The starting design is a minibinder of 75 residues in three helices, set against a Rap1a immunity protein domain-containing protein from Hyphomicrobiales.

Target: MEISLLILTAATSGAEAQPATAKIVGLGATRCSQFSSDVQSNPAVRRDYLAWAQGYMSGILVGRPAGTDTGLDLNPPTFGLLTQLKFLEDHCAGNPSQDFSDAVEALYGRLRKEGRT

Starting design: SLTPEEKAERAERRAKLKKHFASLAKEFGELFGDSPYPEIFAGLAKAEPKDDAELKRALLKGMPEGEESYKRRKQ

Predicted complex (target, then binder):
Amino acid sequence: MEISLLILTAATSGAEAQPATAKIVGLGATRCSQFSSDVQSNPAVRRDYLAWAQGYMSGILVGRPAGTDTGLDLNPPTFGLLTQLKFLEDHCAGNPSQDFSDAVEALYGRLRKEGRT
Amino acid sequence: SLTPEEKAERAERRAKLKKHFASLAKEFGELFGDSPYPEIFAGLAKAEPKDDAELKRALLKGMPEGEESYKRRKQ
């Protein structure tokens, strides 16, 4: 069972016919410094990174135990997609040695806090 | 095996994710109209996965390595 999400990668329980690590290693495995450089060189890639982030967070939500984050809004009007993108860019600028997936995990946590307010 | 409450909670989570994917399809279309992501998220919104495993496989297929999946569909 393999999803492009780190939580599901840790389970790596029999992605069927495809190599799980190749699919998981995509944009989420990109170093934050490389993400920052990519965005500066070609701003259009922000849409690819943002799409990856939304898929990754959706997979995190699917994997939560019952009762955890059930009603969480991954795109609240108070923290919309462009604000999320700025969050990711700022996080990676401050943490260049992390992976982009680490920034997305931080974003998930930020959205959890947003839902509590 | 899941309790009835846990099954209901998972169904609620899936319904909300379905609405979320539909919303993403619309917003990505408005923000990034020339990208493949409106179609990808619309497809995820229409998917009727039988269980969480099938949903996770659909997410994997549609996500950023989905640029490669997208290219294969366009060929």
């Amino acid at each position: 069972m393999e999803i492009s999400l780190l939580i599901l990668t840790a389970a790596t329980s029999g992605a069927e016919a495809q190599p799980a690590t190749a699919k998981i290693v995509g944009l989420g495995a990109t170093r934050c410094s490389q993400f920052s450089s990519d965005v500066q060189s070609n701003p259009a890639v922000r849409r690819d990174y943002l799409a990856w982030a939304q898929g990754y967070m959706s997979g995190i939500l699917v994997g939560r135990p019952a009762g955890t984050d059930t009603g969480l809004d991954l795109n609240p009007p108070t923290f919309g997609l462009l604000t999320q993108l700025k969050f990711l860019e700022d996080h990676c600028a401050g943490n260049p040695s992390q992976d982009f997936s680490d920034a997305v995990e931080a974003l998930y946590g930020r959205l959890r806090k947003e839902g509590r307010t | 095996s899941l309790t009835p409450e846990e099954k209901a909670e998972r169904a609620e989570r899936r319904a909300k994710l379905k609405k979320h994917f539909a919303s993403l399809a619309k917003e990505f279309g408005e923000l990034f109209g020339d990208s493949p992501y409106p179609e990808i998220f619309a497809g995820l919104a229409k998917a009727e996965p039988k269980d969480d495993a099938e949903l996770k496989r659909a997410l994997l297929k549609g996500m950023p390595e989905g640029e490669e999946s997208y290219k294969r569909r366009k060929q």

The binder's first helix runs from a target loop around Ala66 to the target's Leu50, Leu81 and Leu82. Its second helix meets the target's Arg47, Asp48 and Ala51, and its third lies across the target's Gly55, Ser58 and Val62. All structures and binding effects here are computed, not measured, and may be mistaken. Each trial mutates the template, meaning the best design so far, and is judged against it.

What happens if binder arginine 73, in the third helix and without a steady target contact, changes to threonine?

Prediction: Binding is expected to stay about the same, so the template stands. The binder shifts, and Thr73 only grazes the target's Asp48, probably too lightly to matter.

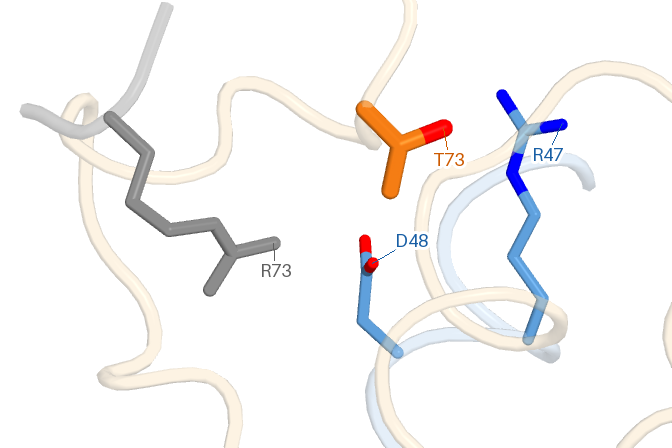
Arginine 73 to threonine near target Arg47 and Asp48, with the old binder overlaid on the new pose, the old side chain gray, the new one orange and target residues blue. Each close-up shows one of several predicted models, with close polar atoms joined by dashes; only those that persist from model to model count as bonds in the text.

Binder glycine 66, in the same helix, also lacks a steady partner. What comes of changing it to isoleucine?

Prediction: The mutation is expected to help, and it enters the template. Ile66 rests against the target's Asp48, Ala51 and Trp52, while binder Ser69 and Tyr70 gain hydrogen bonds to target Asp48 and Asp38, respectively. A hydrophobic side chain probably fills empty space and steadies this end of the helix.

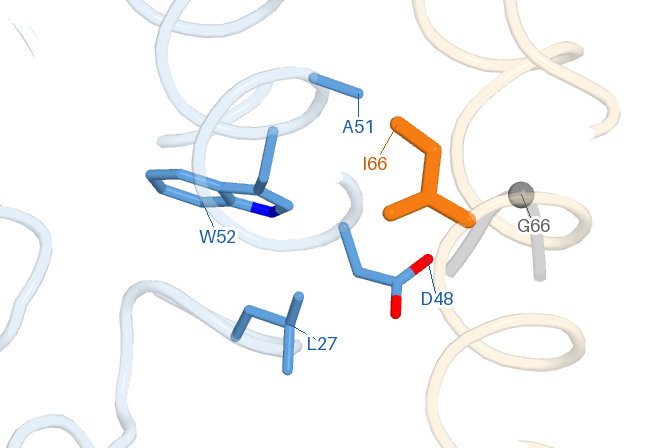
Glycine 66 to isoleucine, with target Leu27, Asp48, Ala51 and Trp52.

Earlier in that helix, binder Leu59 lies against the target's Ser58. What does leucine 59 to isoleucine do?

Prediction: This is an equivalent predicted binder, and the template is unchanged. Ile59 keeps target Ser58 and also reaches Gly55, but the rearranged branch seems to add little here.

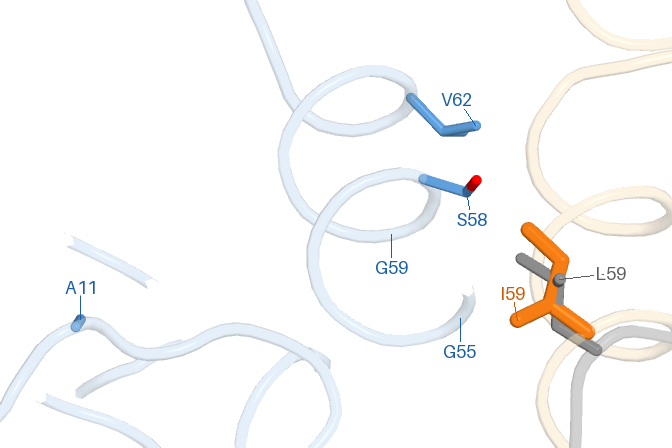
Leucine 59 to isoleucine, near target Gly55, Ser58, Gly59 and Val62.

At the end of the first helix, binder Phe32 leans on the target's Arg47 and Leu50. How does phenylalanine 32 to valine fare?

Prediction: Little change in binding is expected, and Phe32 stays. Val32 makes a backbone hydrogen bond to target Arg47. Binder Phe28 and Leu31 also meet that arginine as they leave target Leu81, so gains and losses may cancel.

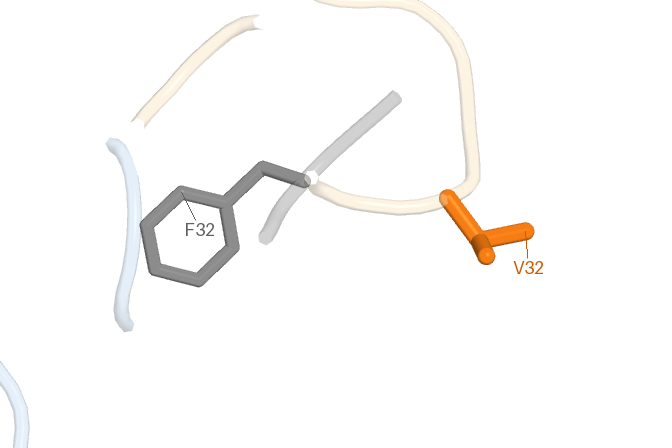
Phenylalanine 32 to valine, with the old binder overlaid and no target residue near enough to draw.

Binder Phe21, in the first helix, touches target Ser58. Binder Tyr37, in the second, contacts target Arg47, Asp48 and Ala51 and hydrogen-bonds to the aspartate. What follows from phenylalanine 21 to leucine together with tyrosine 37 to arginine?

Prediction: The pair is predicted to impair binding severely and is dropped. Leu21 hardly reaches target Ser58, and Arg37 only brushes target Arg47. Lost packing and a positive charge beside another are both plausible causes, but this trial cannot divide the blame.

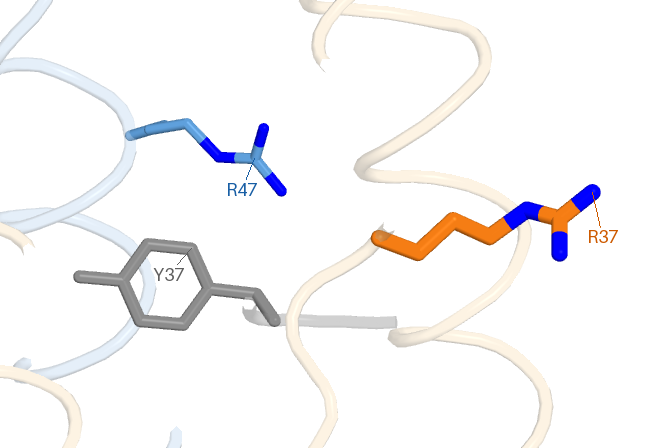
Tyrosine 37 to arginine beside target Arg47, with the old binder overlaid.

Binder Glu27, in the first helix, hydrogen-bonds to the target's Asn75 and touches Leu81. What about glutamate 27 to phenylalanine?

Prediction: It is expected neither to help nor to hurt, and is not kept. The binder shifts, and the ring settles against target Leu50, Leu81 and Leu82. Binder Phe28 and Leu31 lose contacts in that patch, so the ring may simply take over their work.

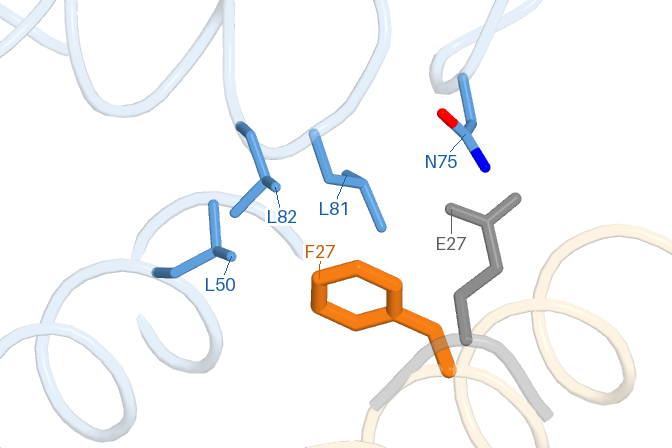
Glutamate 27 to phenylalanine, with target Leu50, Asn75, Leu81 and Leu82.

In the template, first-helix Glu12 makes only glancing contact with the target's Thr70. Does glutamate 12 to alanine matter?

Prediction: Modelled binding is much the same, and the template stands. Ala12 has no lasting target contact, which suggests that the glutamate contributes little.

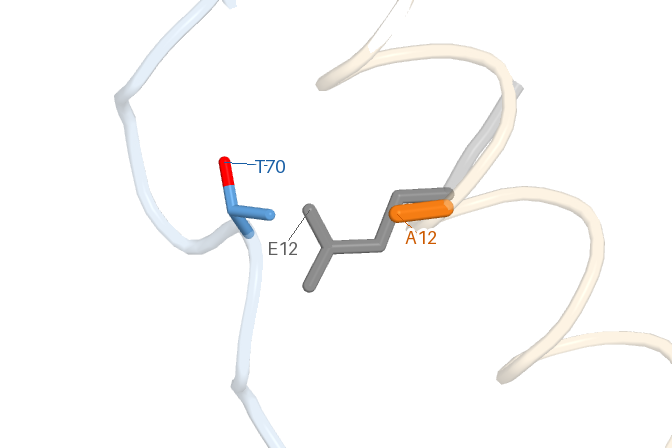
Glutamate 12 to alanine, near target Thr70.

Binder Leu55, early in the third helix, sits against the target's Val62. What is the effect of leucine 55 to valine?

Prediction: The variant is a comparable predicted binder, so Leu55 remains. Val55 still reaches target Val62, and the shorter hydrophobic side chain apparently suffices.

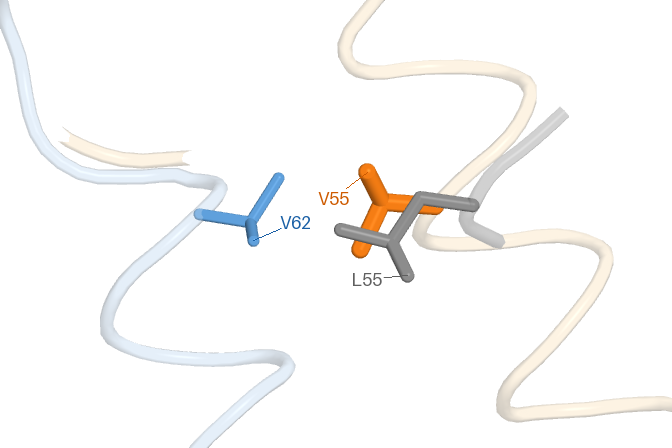
Leucine 55 to valine, beside target Val62.

Binder Arg10, in the first helix, skims the target's Val62, Arg64, Pro65 and Ala66. Where does arginine 10 to glycine lead?

Prediction: No real change in binding is expected, and the mutation is left behind. Gly10 has no steady contact, and the binder shifts, with its Glu9 leaving target Ala66 and its Phe32 meeting target Leu82 and Leu85. The arginine's light contacts appear dispensable.

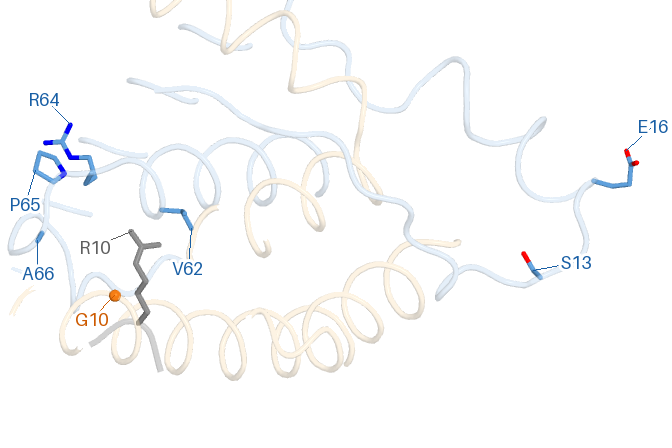
Arginine 10 to glycine, with target residues including Val62, Arg64, Pro65 and Ala66.

Binder Leu59 still touches target Ser58. In the present template, Arg73 lies along target Ala44, Val45, Arg47 and Asp48, with a backbone hydrogen bond to Asn42, a salt bridge to Asp48 and its charge close to that of Arg47. What if leucine 59 to isoleucine and arginine 73 to threonine come together?

Prediction: The pair is predicted to improve binding, and both mutations join the template. Ile59 adds target Gly55. Thr73 keeps target Asn42, Ala44 and Val45 and hydrogen-bonds to Arg47 and Asp48, perhaps preserving polar contact without the repulsion. Each mutation is neutral alone, although the threonine's own trial lacks Ile66, so neither can claim sole credit.

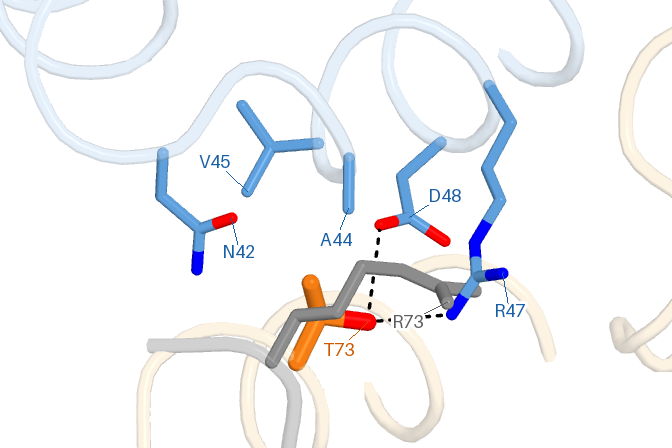
Arginine 73 to threonine, among target Asn42, Ala44, Val45, Arg47 and Asp48.

Binder Lys16, in the first helix, touches target Gly71. Binder Glu67, in the third, touches target Gly26 and hydrogen-bonds to the backbone of Leu27. How do lysine 16 to arginine and glutamate 67 to aspartate fare together?

Prediction: They are expected to leave binding about level, and neither is kept. Arg16 still meets target Gly71, and Asp67 retains the backbone bond. Preserving the charges and most of the contact probably explains the tie.

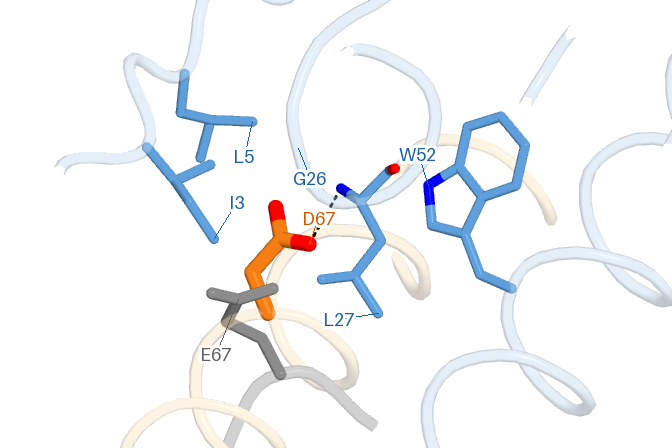
Glutamate 67 to aspartate, near target Gly26, Leu27 and Trp52.

Binder Ile66 rests on the target's Asp48, Ala51 and Trp52. What does isoleucine 66 to glycine do in the current template?

Prediction: The reversal is expected to hurt, so Ile66 stays. In a shifted pose, Gly66 just brushes target Gly26 and Leu27, and binder Glu67 loses its bond to the target backbone. Binder Pro64 moves onto target Leu27, Asp48 and Ala51, but seemingly cannot replace the isoleucine's packing.

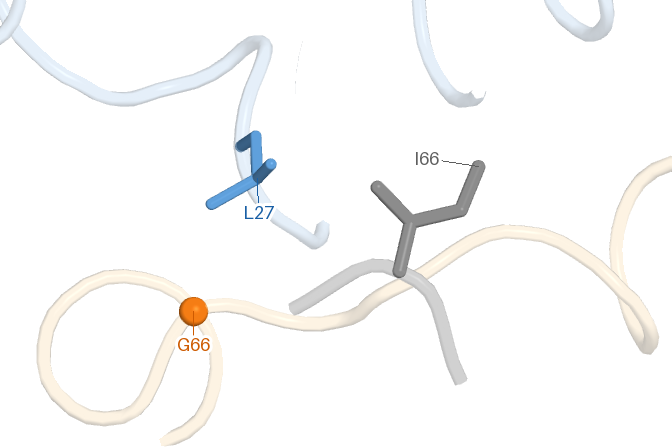
Isoleucine 66 to glycine near target Leu27, with the old binder overlaid.

A helical turn further on, binder Tyr70 contacts the target's Leu27, Asp38, Val45, Asp48 and Tyr49, with a hydrogen bond to Asp38. What results from tyrosine 70 to glutamine?

Prediction: This is a far poorer predicted binder, and Tyr70 is retained. Gln70 finds no steady partner, the pose changes, and binder Ser69 loses its hydrogen bond to target Asp48. Glutamine can form hydrogen bonds too, so the missing ingredient is probably the broad ring that fills this site and positions the hydroxyl.

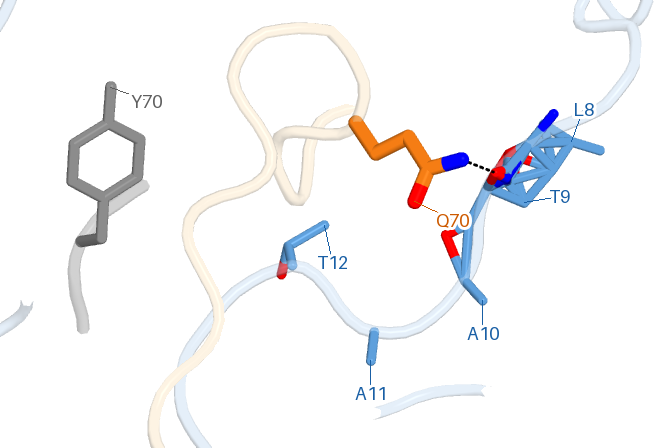
Tyrosine 70 to glutamine, with target Leu8 through Thr12 and the old binder overlaid.

Binder Thr73 touches target Ala44 and Val45 and hydrogen-bonds to Arg47, Asp48 and, through the backbone, Asn42. What about threonine 73 to isoleucine?

Prediction: The mutation is predicted to impair binding and is set aside. Ile73 meets the same target residues only faintly, and binder Tyr70 and Lys74 lose packing against target Asp38. Both threonine and arginine can offer target Asp48 a polar partner, which suggests that a purely hydrophobic side chain suits this spot less well.

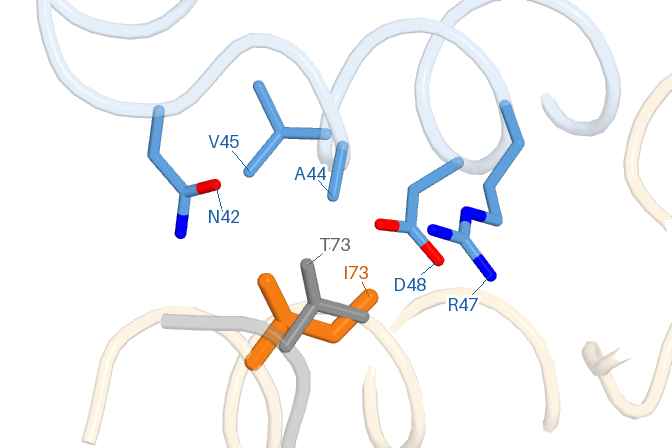
Threonine 73 to isoleucine, with target Asn42, Ala44, Val45, Arg47 and Asp48.

Back in the first helix, binder Leu31 spans the target's Leu81 and Leu82. How does leucine 31 to valine compare?

Prediction: It is a similar predicted binder, and the template holds. Val31 touches only target Leu82, while binder Leu24 picks up target Asn75. This edge of the interface seems to tolerate some repacking.

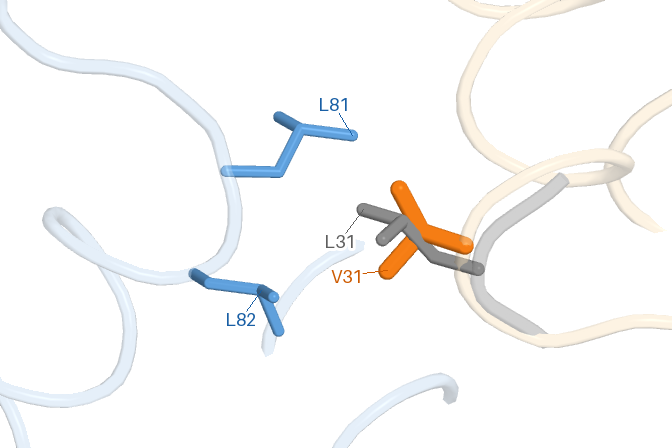
Leucine 31 to valine, beside target Leu81 and Leu82.

Binder Arg10 remains in light contact with target Val62 and the loop from Arg64 to Ala66. What does arginine 10 to valine bring?

Prediction: Binding is expected to be about the same, and Arg10 stays. Val10 settles on target Ala66, but binder Glu9 loses its hold on target Ala66 and Thr70. With arginine, glycine and valine all faring alike, the position appears permissive.

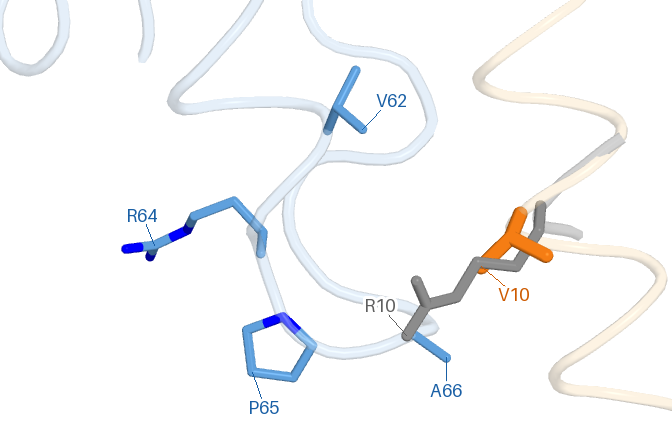
Arginine 10 to valine, near target Val62, Arg64, Pro65 and Ala66.

In the second helix, binder Tyr37 lies against target Arg47, Asp48 and Ala51 and hydrogen-bonds to Asp48. What happens with tyrosine 37 to valine?

Prediction: This is a better predicted binder, and it becomes the template. Val37 keeps target Arg47 and Ala51 but gives up Asp48. Binder Phe28 gains contact with target Arg47, binder Met63 reaches target Tyr56, and binder Glu67 hydrogen-bonds to target Trp52. The valine's own contacts do not explain the gain, though a compact, uncharged side chain may let the surrounding helices seat better.

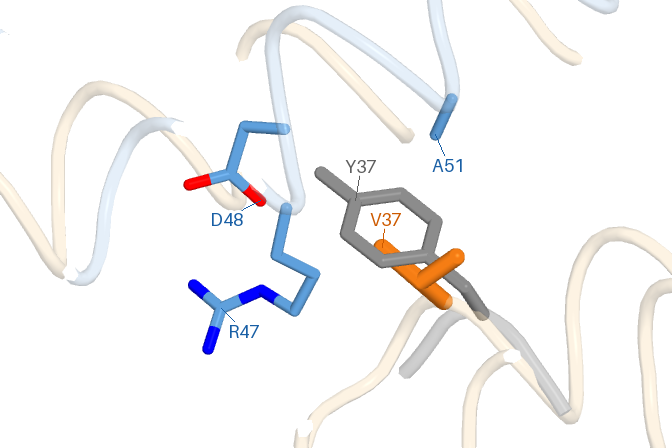
Tyrosine 37 to valine, with target Arg47, Asp48 and Ala51.

Binder Asp34, in the loop after the first helix, grazes target Arg47. Binder Tyr70 still sits among target Leu27, Val45, Asp48 and Tyr49, hydrogen-bonded to Asp38. What comes of aspartate 34 to tyrosine with tyrosine 70 to asparagine?

Prediction: The pair is expected to hurt greatly and is not adopted. Tyr34 likewise only grazes target Arg47, Asn70 has no stable contact, and binder Glu67 loses its bond to target Trp52. The glutamine result makes position 70 the likelier cause, although a contribution from position 34 cannot be excluded.

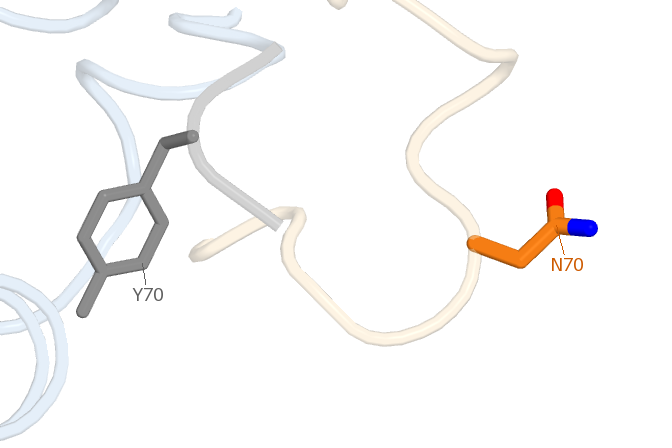
Tyrosine 70 to asparagine, with the old binder overlaid and no target residue within drawing range.

The best design of the series carries tyrosine 37 to valine, leucine 59 to isoleucine, glycine 66 to isoleucine and arginine 73 to threonine. It is a far better predicted binder than the start, and its interface is modelled with confidence.

Final design: SLTPEEKAERAERRAKLKKHFASLAKEFGELFGDSPVPEIFAGLAKAEPKDDAELKRAILKGMPEIEESYKRTKQ

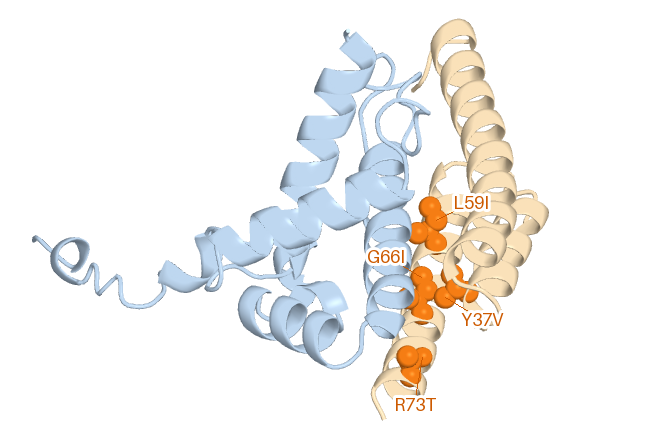
The whole final complex, with the target pale blue, the binder pale orange and the side chains that differ from the start as orange spheres.

What, then, does this target want from a binder? The predictions favor a third helix whose far end fits closely around the target's Asp48. That means a hydrophobic side chain such as isoleucine at binder position 66, against target Ala51 and Trp52, and a tyrosine at 70 that packs broadly and bonds to target Asp38. They also favor a small polar threonine at 73, in company with isoleucine at 59, and a compact valine at 37 beside target Arg47 and Ala51.

The binder's first helix supplies a long supporting surface, including Arg13, His20, Leu24 and Phe28, whose importance these trials do not test. Binder positions 10, 12, 16, 27, 31, 32, 55 and 67 accept the substitutions tried with little predicted effect. The predictions argue against glycine at 66, a smaller amide side chain in place of the ring at 70 and isoleucine at 73. Less certainly, since it is tried only alongside leucine at 21, they also argue against arginine at 37, next to the target's own Arg47.